Biochemist: The target is a DUF2268 domain-containing protein from the Microgenomates group.

Target sequence: MNIKLHILNTNGKLTGVEKIIQDSFDQAIPTIIQAIPVDNVDVVCYESIIRAIPHVGFGGYSLTSNIVMITVNSQFEGLSESLQQNLKRTLAHEFYHCLRHYAHDTKQTLLSALINEGLADHFALEITQLPTEKWDMALTPGQSKGLISRASKEFNNHNYNHTAWFFGSKELNIPHWTGYSLGFAMVGEYLKKHPESKPSNLYQIPAENFLLD

Starting minibinder sequence: DEAIKELEILLEEFRLIKNFFKKKFQQAAEKGDSGGLLKELKKGFKAVMKFFKKQAKEIIKRYEASQ

Here is the predicted structure of the unmutated complex.
């Protein structure tokens, strides 16, 4: 198993949390790798006051099947506690994306983007049993029904408006976090109808298999 | 002002990550390692460049929207 943490601290901004990041990483990895066959990943952690989730104090993103970035706001009050409580969830989410990158084509459609995010967040809940994220519950049932219908017209579109669907657009009447909420709901419905399934055994399943209704 | 500050932060972030890759390329060269390792490092760095280019465009886009 070759998964390595790299804390980029040459600017000194992460000195106060370096040990907590390392310890939290070391506690998280065994659980994740028992659940999914992620391997050969460099996890690169660096200071970013603008690329952190505001109520969490850090965030993550996956560049390839082999690189995860963890961005830490060194100025976030309560950062040490947040890292201890939440880093496993973030790593689980990003490592799931690494597997989706490895198993599937890198060119996304709207459908694959919805399902990839929904699966990653359901896997994170499987691993941590933390509460559902705010962005996965941002829509009322009525909004979800109407927006899924709209989204279905673009499911195969490789040039969909990603920013509008995931971060909102007043001009297009798409609420903030729609894509996260729709994907989470679609995967959730799949899991209800397939009780033998769990996110940890669904990373190879093509996104179109999650279309049930 | 706010846009310039965000771009300065982005440049510092890029500097950190560029130095990480520089060290990785140097380590691979010193070990005489296979082209497989160098190929994966190059792919990773290309992805980093693409990401930071996109982030810079988003900062400029938000600045233009605030005009």
């Amino acid at each position: 198993m070759n998964i390595k943490l790299h804390i980029l601290n040459t600017n000194g901004k992460l000195t106060g949390v370096e040990k907590i990041i390392q310890d939290s990483f070391d506690q998280a990895i065994p659980t994740i790798i028992q659940a999914i066959p992620v391997d050969n990943v460099d996890v690169v952690c660096y200071e970013s006051i603008i690329r952190a989730i505001p109520h969490v104090g850090f965030g993550g993103y996956s560049l390839t099947s082999n690189i995860v970035m963890i961005t830490v706001n060194s100025q976030f009050e309560g950062l040490s506690e947040s890292l201890q409580q939440n880093l496993k969830r973030t790593l689980a989410h990003e490592f799931y994306h690494c597997l989706r990158h490895y198993a599937h084509d890198t060119k996304q459609t709207l459908l694959s983007a919805l399902i990839n995010e929904g699966l990653a967040d359901h896997f994170a809940l499987e691993i941590t049993q933390l509460p559902t994220e705010k962005w996965d519950m941002a829509l009322t049932p009525g909004q979800s029904k109407g927006l899924i219908s709209r989204a279905s017209k673009e499911f195969n579109n490789h040039n969909y408006n990603h920013t509008a669907w995931f971060f909102g657009s007043k001009e297009l009447n798409i609420p903030h976090w729609t894509g996260y909420s729709l994907g989470f709901a679609m995967v959730g419905e799949y899991l209800k109808k397939h009780p033998e399934s769990k996110p940890s055994n669904l990373y190879q399943i093509p996104a179109e298999n999650f279309l049930l209704d | 002002d706010e846009a310039i500050k965000e771009l300065e932060i982005l440049l510092e972030e890029f500097r950190l990550i560029k130095n990480f890759f520089k060290k990785k390329f140097q380590q691979a060269a010193e070990k005489g390692d296979s082209g497989g390792l160098l190929k994966e490092l190059k792919k990773g760095f290309k992805a980093v460049m693409k990401f930071f280019k996109k982030q810079a465009k988003e900062i400029i886009k938000r600045y233009e929207a605030s005009q």

All structures and binding outcomes here come from a model, not from measurement.

In round 1, is the binder's Glu13Asp variant worse at binding than the starting design?

Structural biologist: Yes, it's predicted to be far worse. Glu13, on the binder's first helix, rests against target Tyr46 and Ser48, hydrogen-bonds to that serine and forms a salt bridge with target Arg51. Aspartate keeps the charge, yet the variant has no reliable placement, so side-chain length may matter. The start remains the working design.

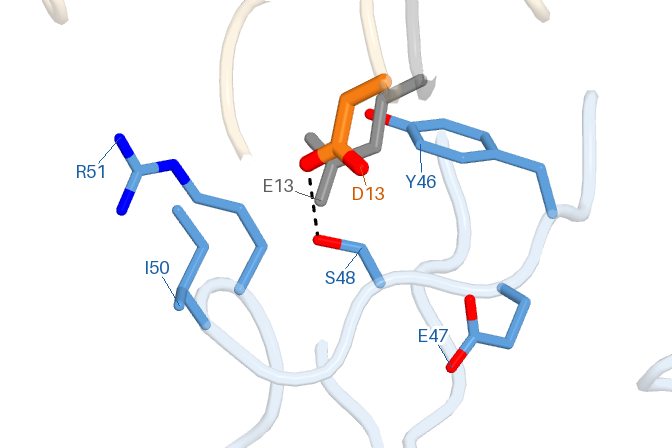
Glu13Asp near target Tyr46, Ser48 and Arg51, with the old side chain gray, the new one orange and target residues blue. Only one of the repeated predictions is pictured each time, with dashes for its possible hydrogen bonds; the text goes by what most predictions agree on, which may be fewer bonds.

Biochemist: Can Glu13Asn/Gly36Glu, in round 2, be regarded as beneficial?

Structural biologist: No, it's modelled as highly detrimental, with no dependable bound arrangement. Asparagine is shorter than Glu13 and uncharged, while Gly36, on the binder's second helix, has no consistent target contact. I suspect position 13, but the pair doesn't isolate it.

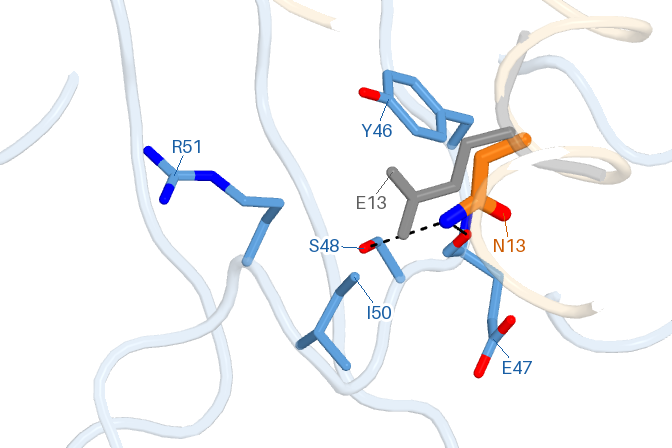
Glu13Asn near target Tyr46, Ser48 and Arg51.

Biochemist: What's the verdict on round 3, Leu10Gln/Phe20Ser?

Structural biologist: Unfavourable, with far weaker predicted binding and no clear docking position. Binder Leu10 only grazes target Arg51, but Phe20 covers target His6, Leu8 and Val44. A small polar serine would probably leave that patch exposed, though either mutation could contribute.

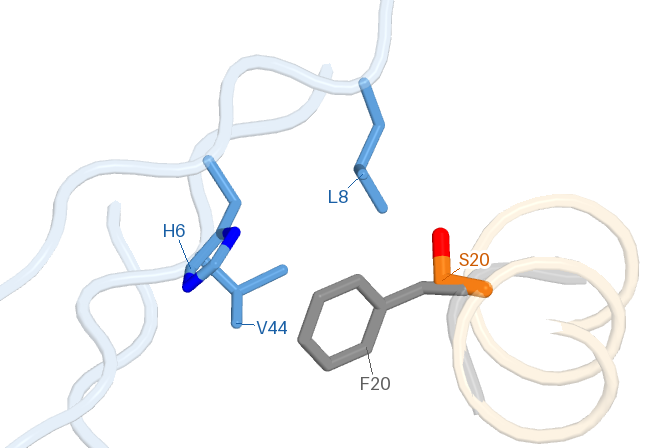
Phe20Ser, overlaid on the working design's pose, by target His6, Leu8 and Val44.

Biochemist: For round 4, estimate whether Ile17Arg improves, impairs or maintains binding.

Structural biologist: It's expected to impair it severely. Ile17, on the first helix, nestles against target Tyr46 and Met69. The variant can't be placed with confidence, plausibly because burying a long, charged side chain there is costly.

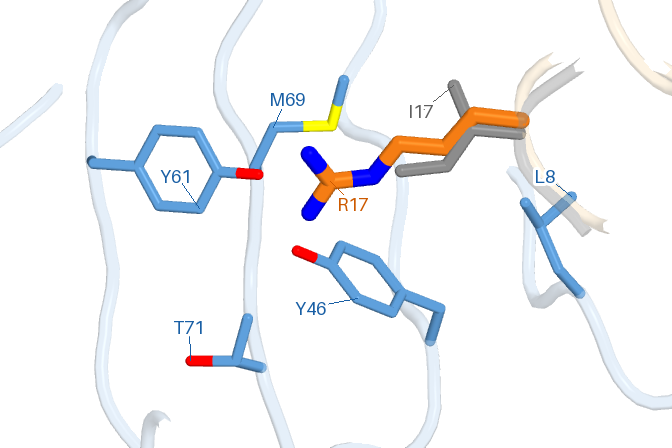
Ile17Arg, overlaid on the working design's pose, by target Tyr46 and Met69.

Biochemist: Weaker or stronger in round 5: the binder with Glu13Asp/Lys24Val?

Structural biologist: Far weaker in the prediction, again without a trustworthy pose. Lys24, on the first helix, only skims target His6 and Asp42. Shortening Glu13 is damaging by itself, and the valine doesn't rescue it.

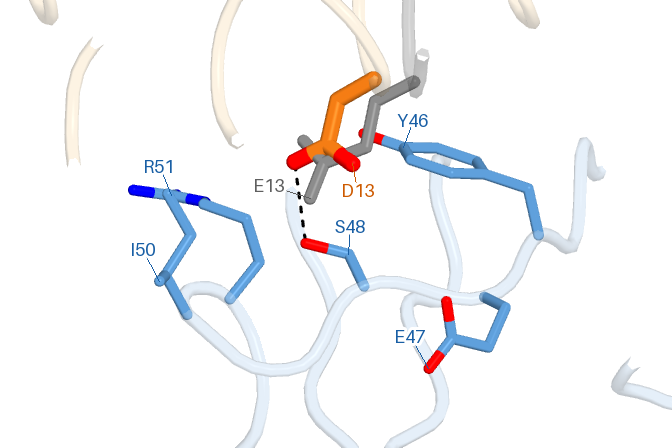
Glu13Asp beside target Tyr46, Ser48 and Arg51.

Biochemist: Is round 6's Phe52Thr variant worse than the working design?

Structural biologist: No, they're predicted to be comparable. Phe52, on the second helix, just brushes target Tyr46, and threonine makes no lasting contact. Elsewhere, binder Arg15 gains a hydrogen bond to target Thr10, and binder Phe21 meets target Leu63. Binder Ile9 and Phe51 lose target Ile50 and Tyr61 respectively, and Glu13 loses its salt bridge. The ring seems dispensable, but the mutation isn't kept.

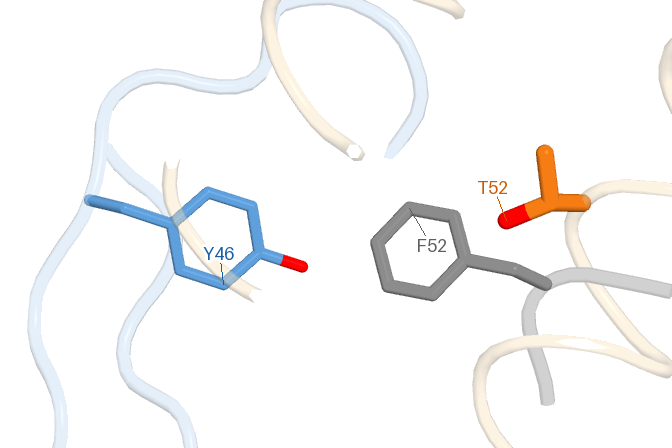
Phe52Thr beside target Tyr46.

Biochemist: Does Phe52Ile/Gln55Tyr benefit target engagement in round 7?

Structural biologist: No, it's computed to be detrimental. Binder Gln55 touches and hydrogen-bonds to target Arg51, whereas tyrosine leans on target Ile50, which binder Ile9 no longer contacts. Ile52 has no regular partner. Since position 52 tolerates threonine, losing the hydrogen bond is the likelier cause, though unproven.

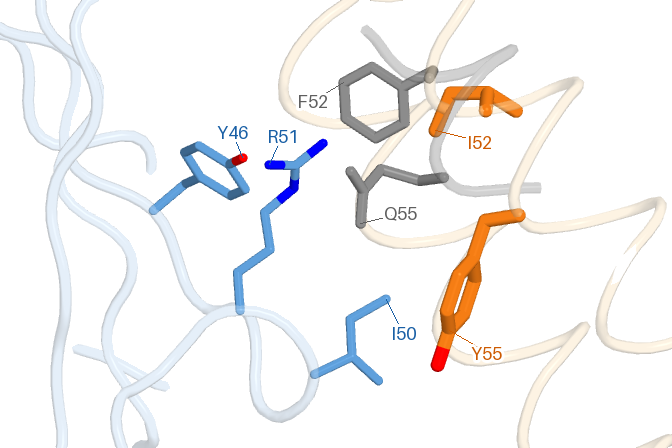
Phe52Ile/Gln55Tyr with target Tyr46, Ile50 and Arg51.

Biochemist: Your verdict on Phe51Pro/Glu58Ile, round 8?

Structural biologist: Very unfavourable in the model, with no convincing complex. Binder Phe51 lies against target Arg51, Tyr61 and Leu63, while Glu58 scarcely reaches target Thr163. Proline removes the aromatic ring and may distort the second helix, but its effect can't be separated from the isoleucine's.

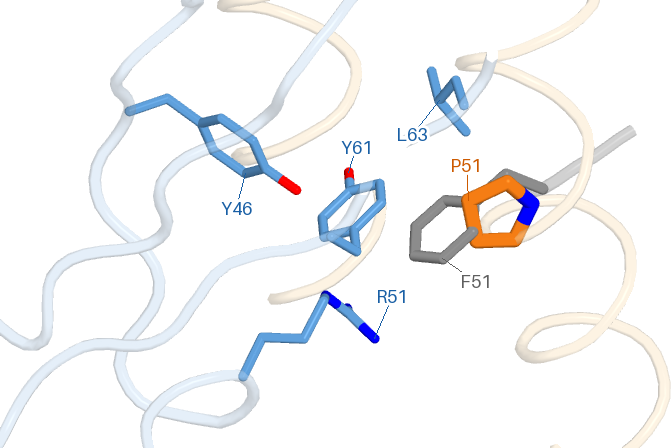
Phe51Pro, overlaid on the working design's pose, by target Arg51, Tyr61 and Leu63.

Biochemist: Would round 9's Phe51Asp/Gln55Glu improve, impair or maintain binding?

Structural biologist: It's predicted to improve it, and this becomes the working design. Binder Asp51 still touches target Tyr61 and Leu63, and adds a hydrogen bond to the tyrosine and a salt bridge to target Arg51. Binder Glu55 forms a salt bridge with the same arginine, in place of glutamine's hydrogen bond. Meanwhile, binder Glu13 gives up its own bridge, and Leu10 gains contact with target Ile50. Two acids a helical turn apart appear to suit the arginine's positive charge, though neither can be credited alone.

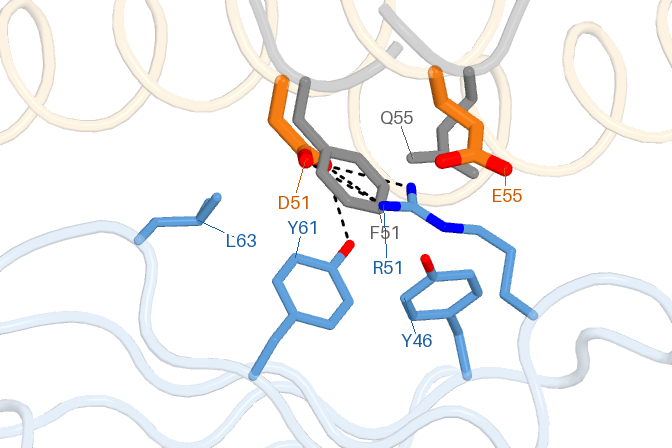
Phe51Asp/Gln55Glu with target Arg51, Tyr61 and Leu63.

Biochemist: Weaker or stronger with Ala47Gln, in round 10?

Structural biologist: Weaker, by prediction. Ala47, on the second helix, lightly touches target Leu63 and Thr64. Glutamine presses against that leucine, but binder Asp51 loses its salt bridge, and Ile9 and Leu10 both lose target Ile50. The extra bulk may nudge the binder out of position.

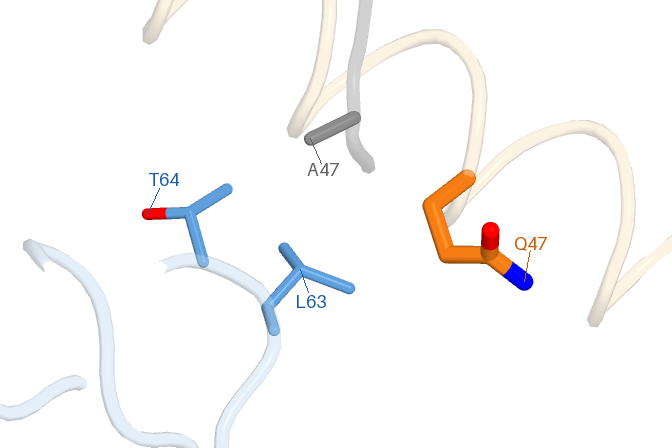
Ala47Gln beside target Leu63 and Thr64.

Biochemist: Round 11 puts Glu13Asp into the current working design. Is that worse at binding?

Structural biologist: Yes, far worse as modelled. Aspartate keeps the contacts with target Tyr46 and Ser48, including the hydrogen bond, while binder Glu55 stops resting against target Arg51. A shorter side chain might strain the fit, but the contacts don't explain so large a drop.

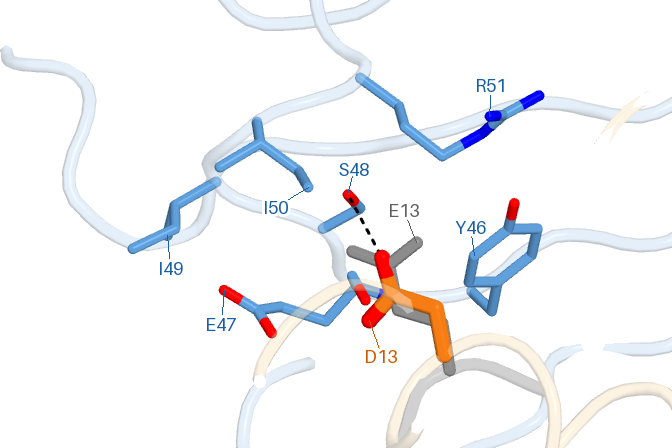
Glu13Asp among target Tyr46, Ser48, Ile50 and Arg51.

Biochemist: Can round 12's Ile17Met be considered beneficial?

Structural biologist: No, it's predicted to be inconsequential, so isoleucine stays. Methionine retains target Tyr46 and Met69 and also reaches target Leu8 and Val44, while binder Glu6 picks up target Ile50. The site seems to accept another hydrophobic side chain without rewarding the added contacts.

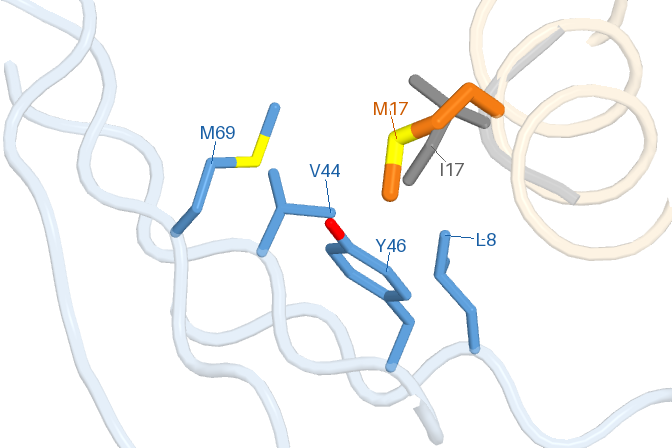
Ile17Met with target Leu8, Val44, Tyr46 and Met69.

Biochemist: What's the verdict on Leu10Ile/Leu16Phe in round 13?

Structural biologist: Unfavourable, with much weaker computed binding. Both first-helix positions keep their partners, target Ile50 for position 10 and target Asn11 for position 16, though binder Glu55 loses its packing against target Arg51. Those contacts don't account for the size of the loss or show which mutation is responsible.

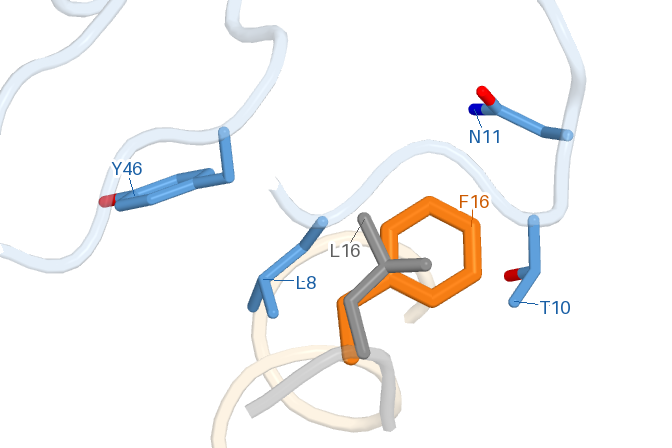
Leu16Phe near target Leu8, Thr10 and Asn11.

Biochemist: Estimate the effect of Glu13Met/Phe52Leu in round 14.

Structural biologist: It's expected to impair binding greatly, and no reliable pose emerges. Methionine can't replace Glu13's hydrogen bond to target Ser48. Binder Phe52 makes only glancing contact with target Tyr46, Arg51 and Tyr61, so position 13 is the likelier source.

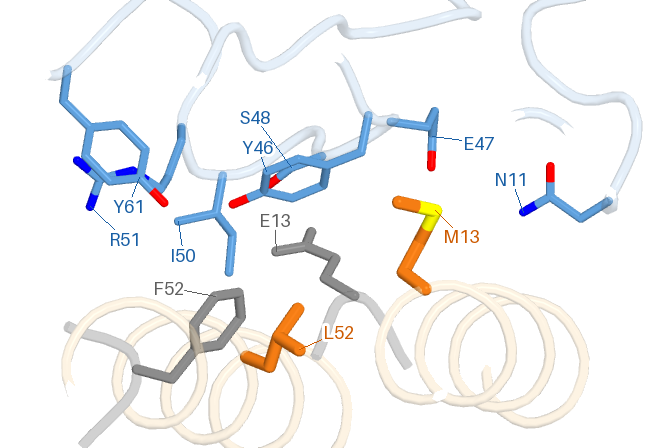
Glu13Met/Phe52Leu with target Tyr46, Ser48, Arg51 and Tyr61.

Biochemist: Round 15, weaker or stronger: the binder with Gly44Asn?

Structural biologist: Stronger in the prediction, and it joins the working design. Gly44, on the second helix, hardly reaches target Ile67. Asparagine settles against it and hydrogen-bonds to target Thr64, so the gain plausibly comes from filling unused space with an amide that finds a polar partner.

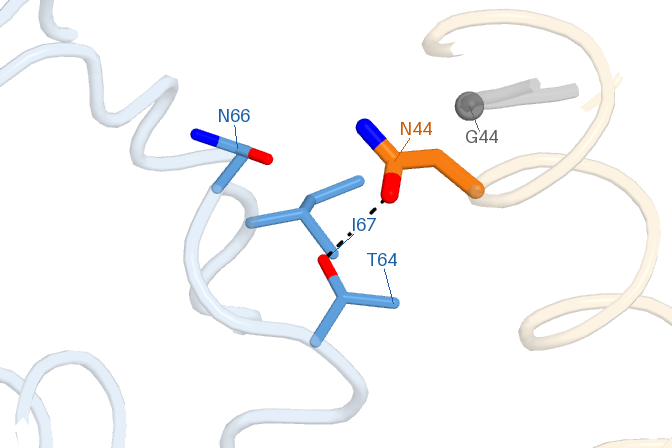
Gly44Asn beside target Thr64, Asn66 and Ile67.

Biochemist: In round 16, is Glu6Leu/Glu13Asp worse than that working design?

Structural biologist: Yes, it's predicted to be worse and isn't kept. Binder position 6 only grazes target Ile50 with either side chain, and Asp13 preserves the contacts with target Tyr46 and Ser48. Binder Leu16 gains target Tyr46, and Glu55 gains a salt bridge to target Arg51, but binder Asp51 and Phe52 lose their packing against target Tyr61 and Tyr46 respectively. These mixed changes give no clear cause, though the decline agrees with the other Glu13Asp variants.

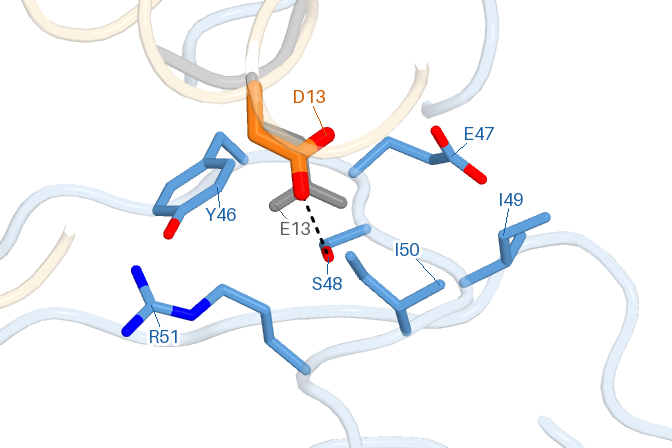
Glu13Asp near target Tyr46, Ser48 and Arg51.

Biochemist: Which design is best overall?

Structural biologist: The one carrying Gly44Asn/Phe51Asp/Gln55Glu. It's predicted to bind far better than the start, with a confidently modelled interface.

Final sequence: DEAIKELEILLEEFRLIKNFFKKKFQQAAEKGDSGGLLKELKKNFKAVMKDFKKEAKEIIKRYEASQ

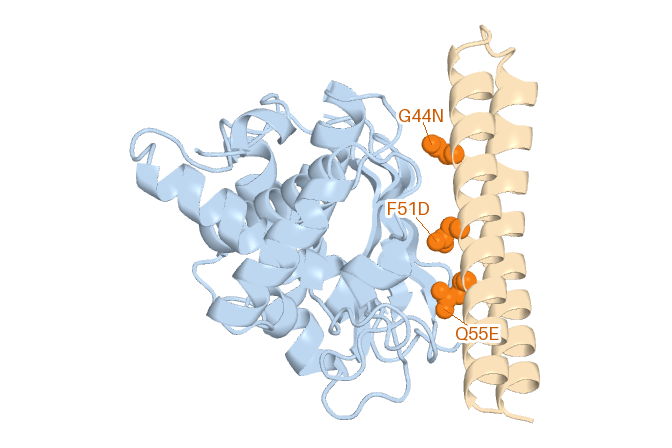
The final complex, with the target pale blue, the binder pale orange and side chains that differ from the start as orange spheres.

Biochemist: So what does this target want from a binder?

Structural biologist: On the binder's first helix, the predictions favour glutamate at 13, reaching target Tyr46 and Ser48, and a hydrophobic isoleucine or methionine at 17, against target Tyr46 and Met69. Phe20 also looks worth keeping over target His6, Leu8 and Val44, although that evidence comes from a double mutation.

On the second helix, they favour asparagine at 44 for target Thr64 and Ile67, and the acidic pair at 51 and 55 around target Arg51, with Asp51 also hydrogen-bonding to target Tyr61. Binder Val48 supplies nonpolar contact with target Leu63, while position 52 seems less demanding.

They disfavour shortening or neutralizing Glu13, arginine at 17 and glutamine in place of the small Ala47. Proline at 51, tyrosine at 55 and Leu10Ile/Leu16Phe also look best avoided, though each is seen only in a paired change.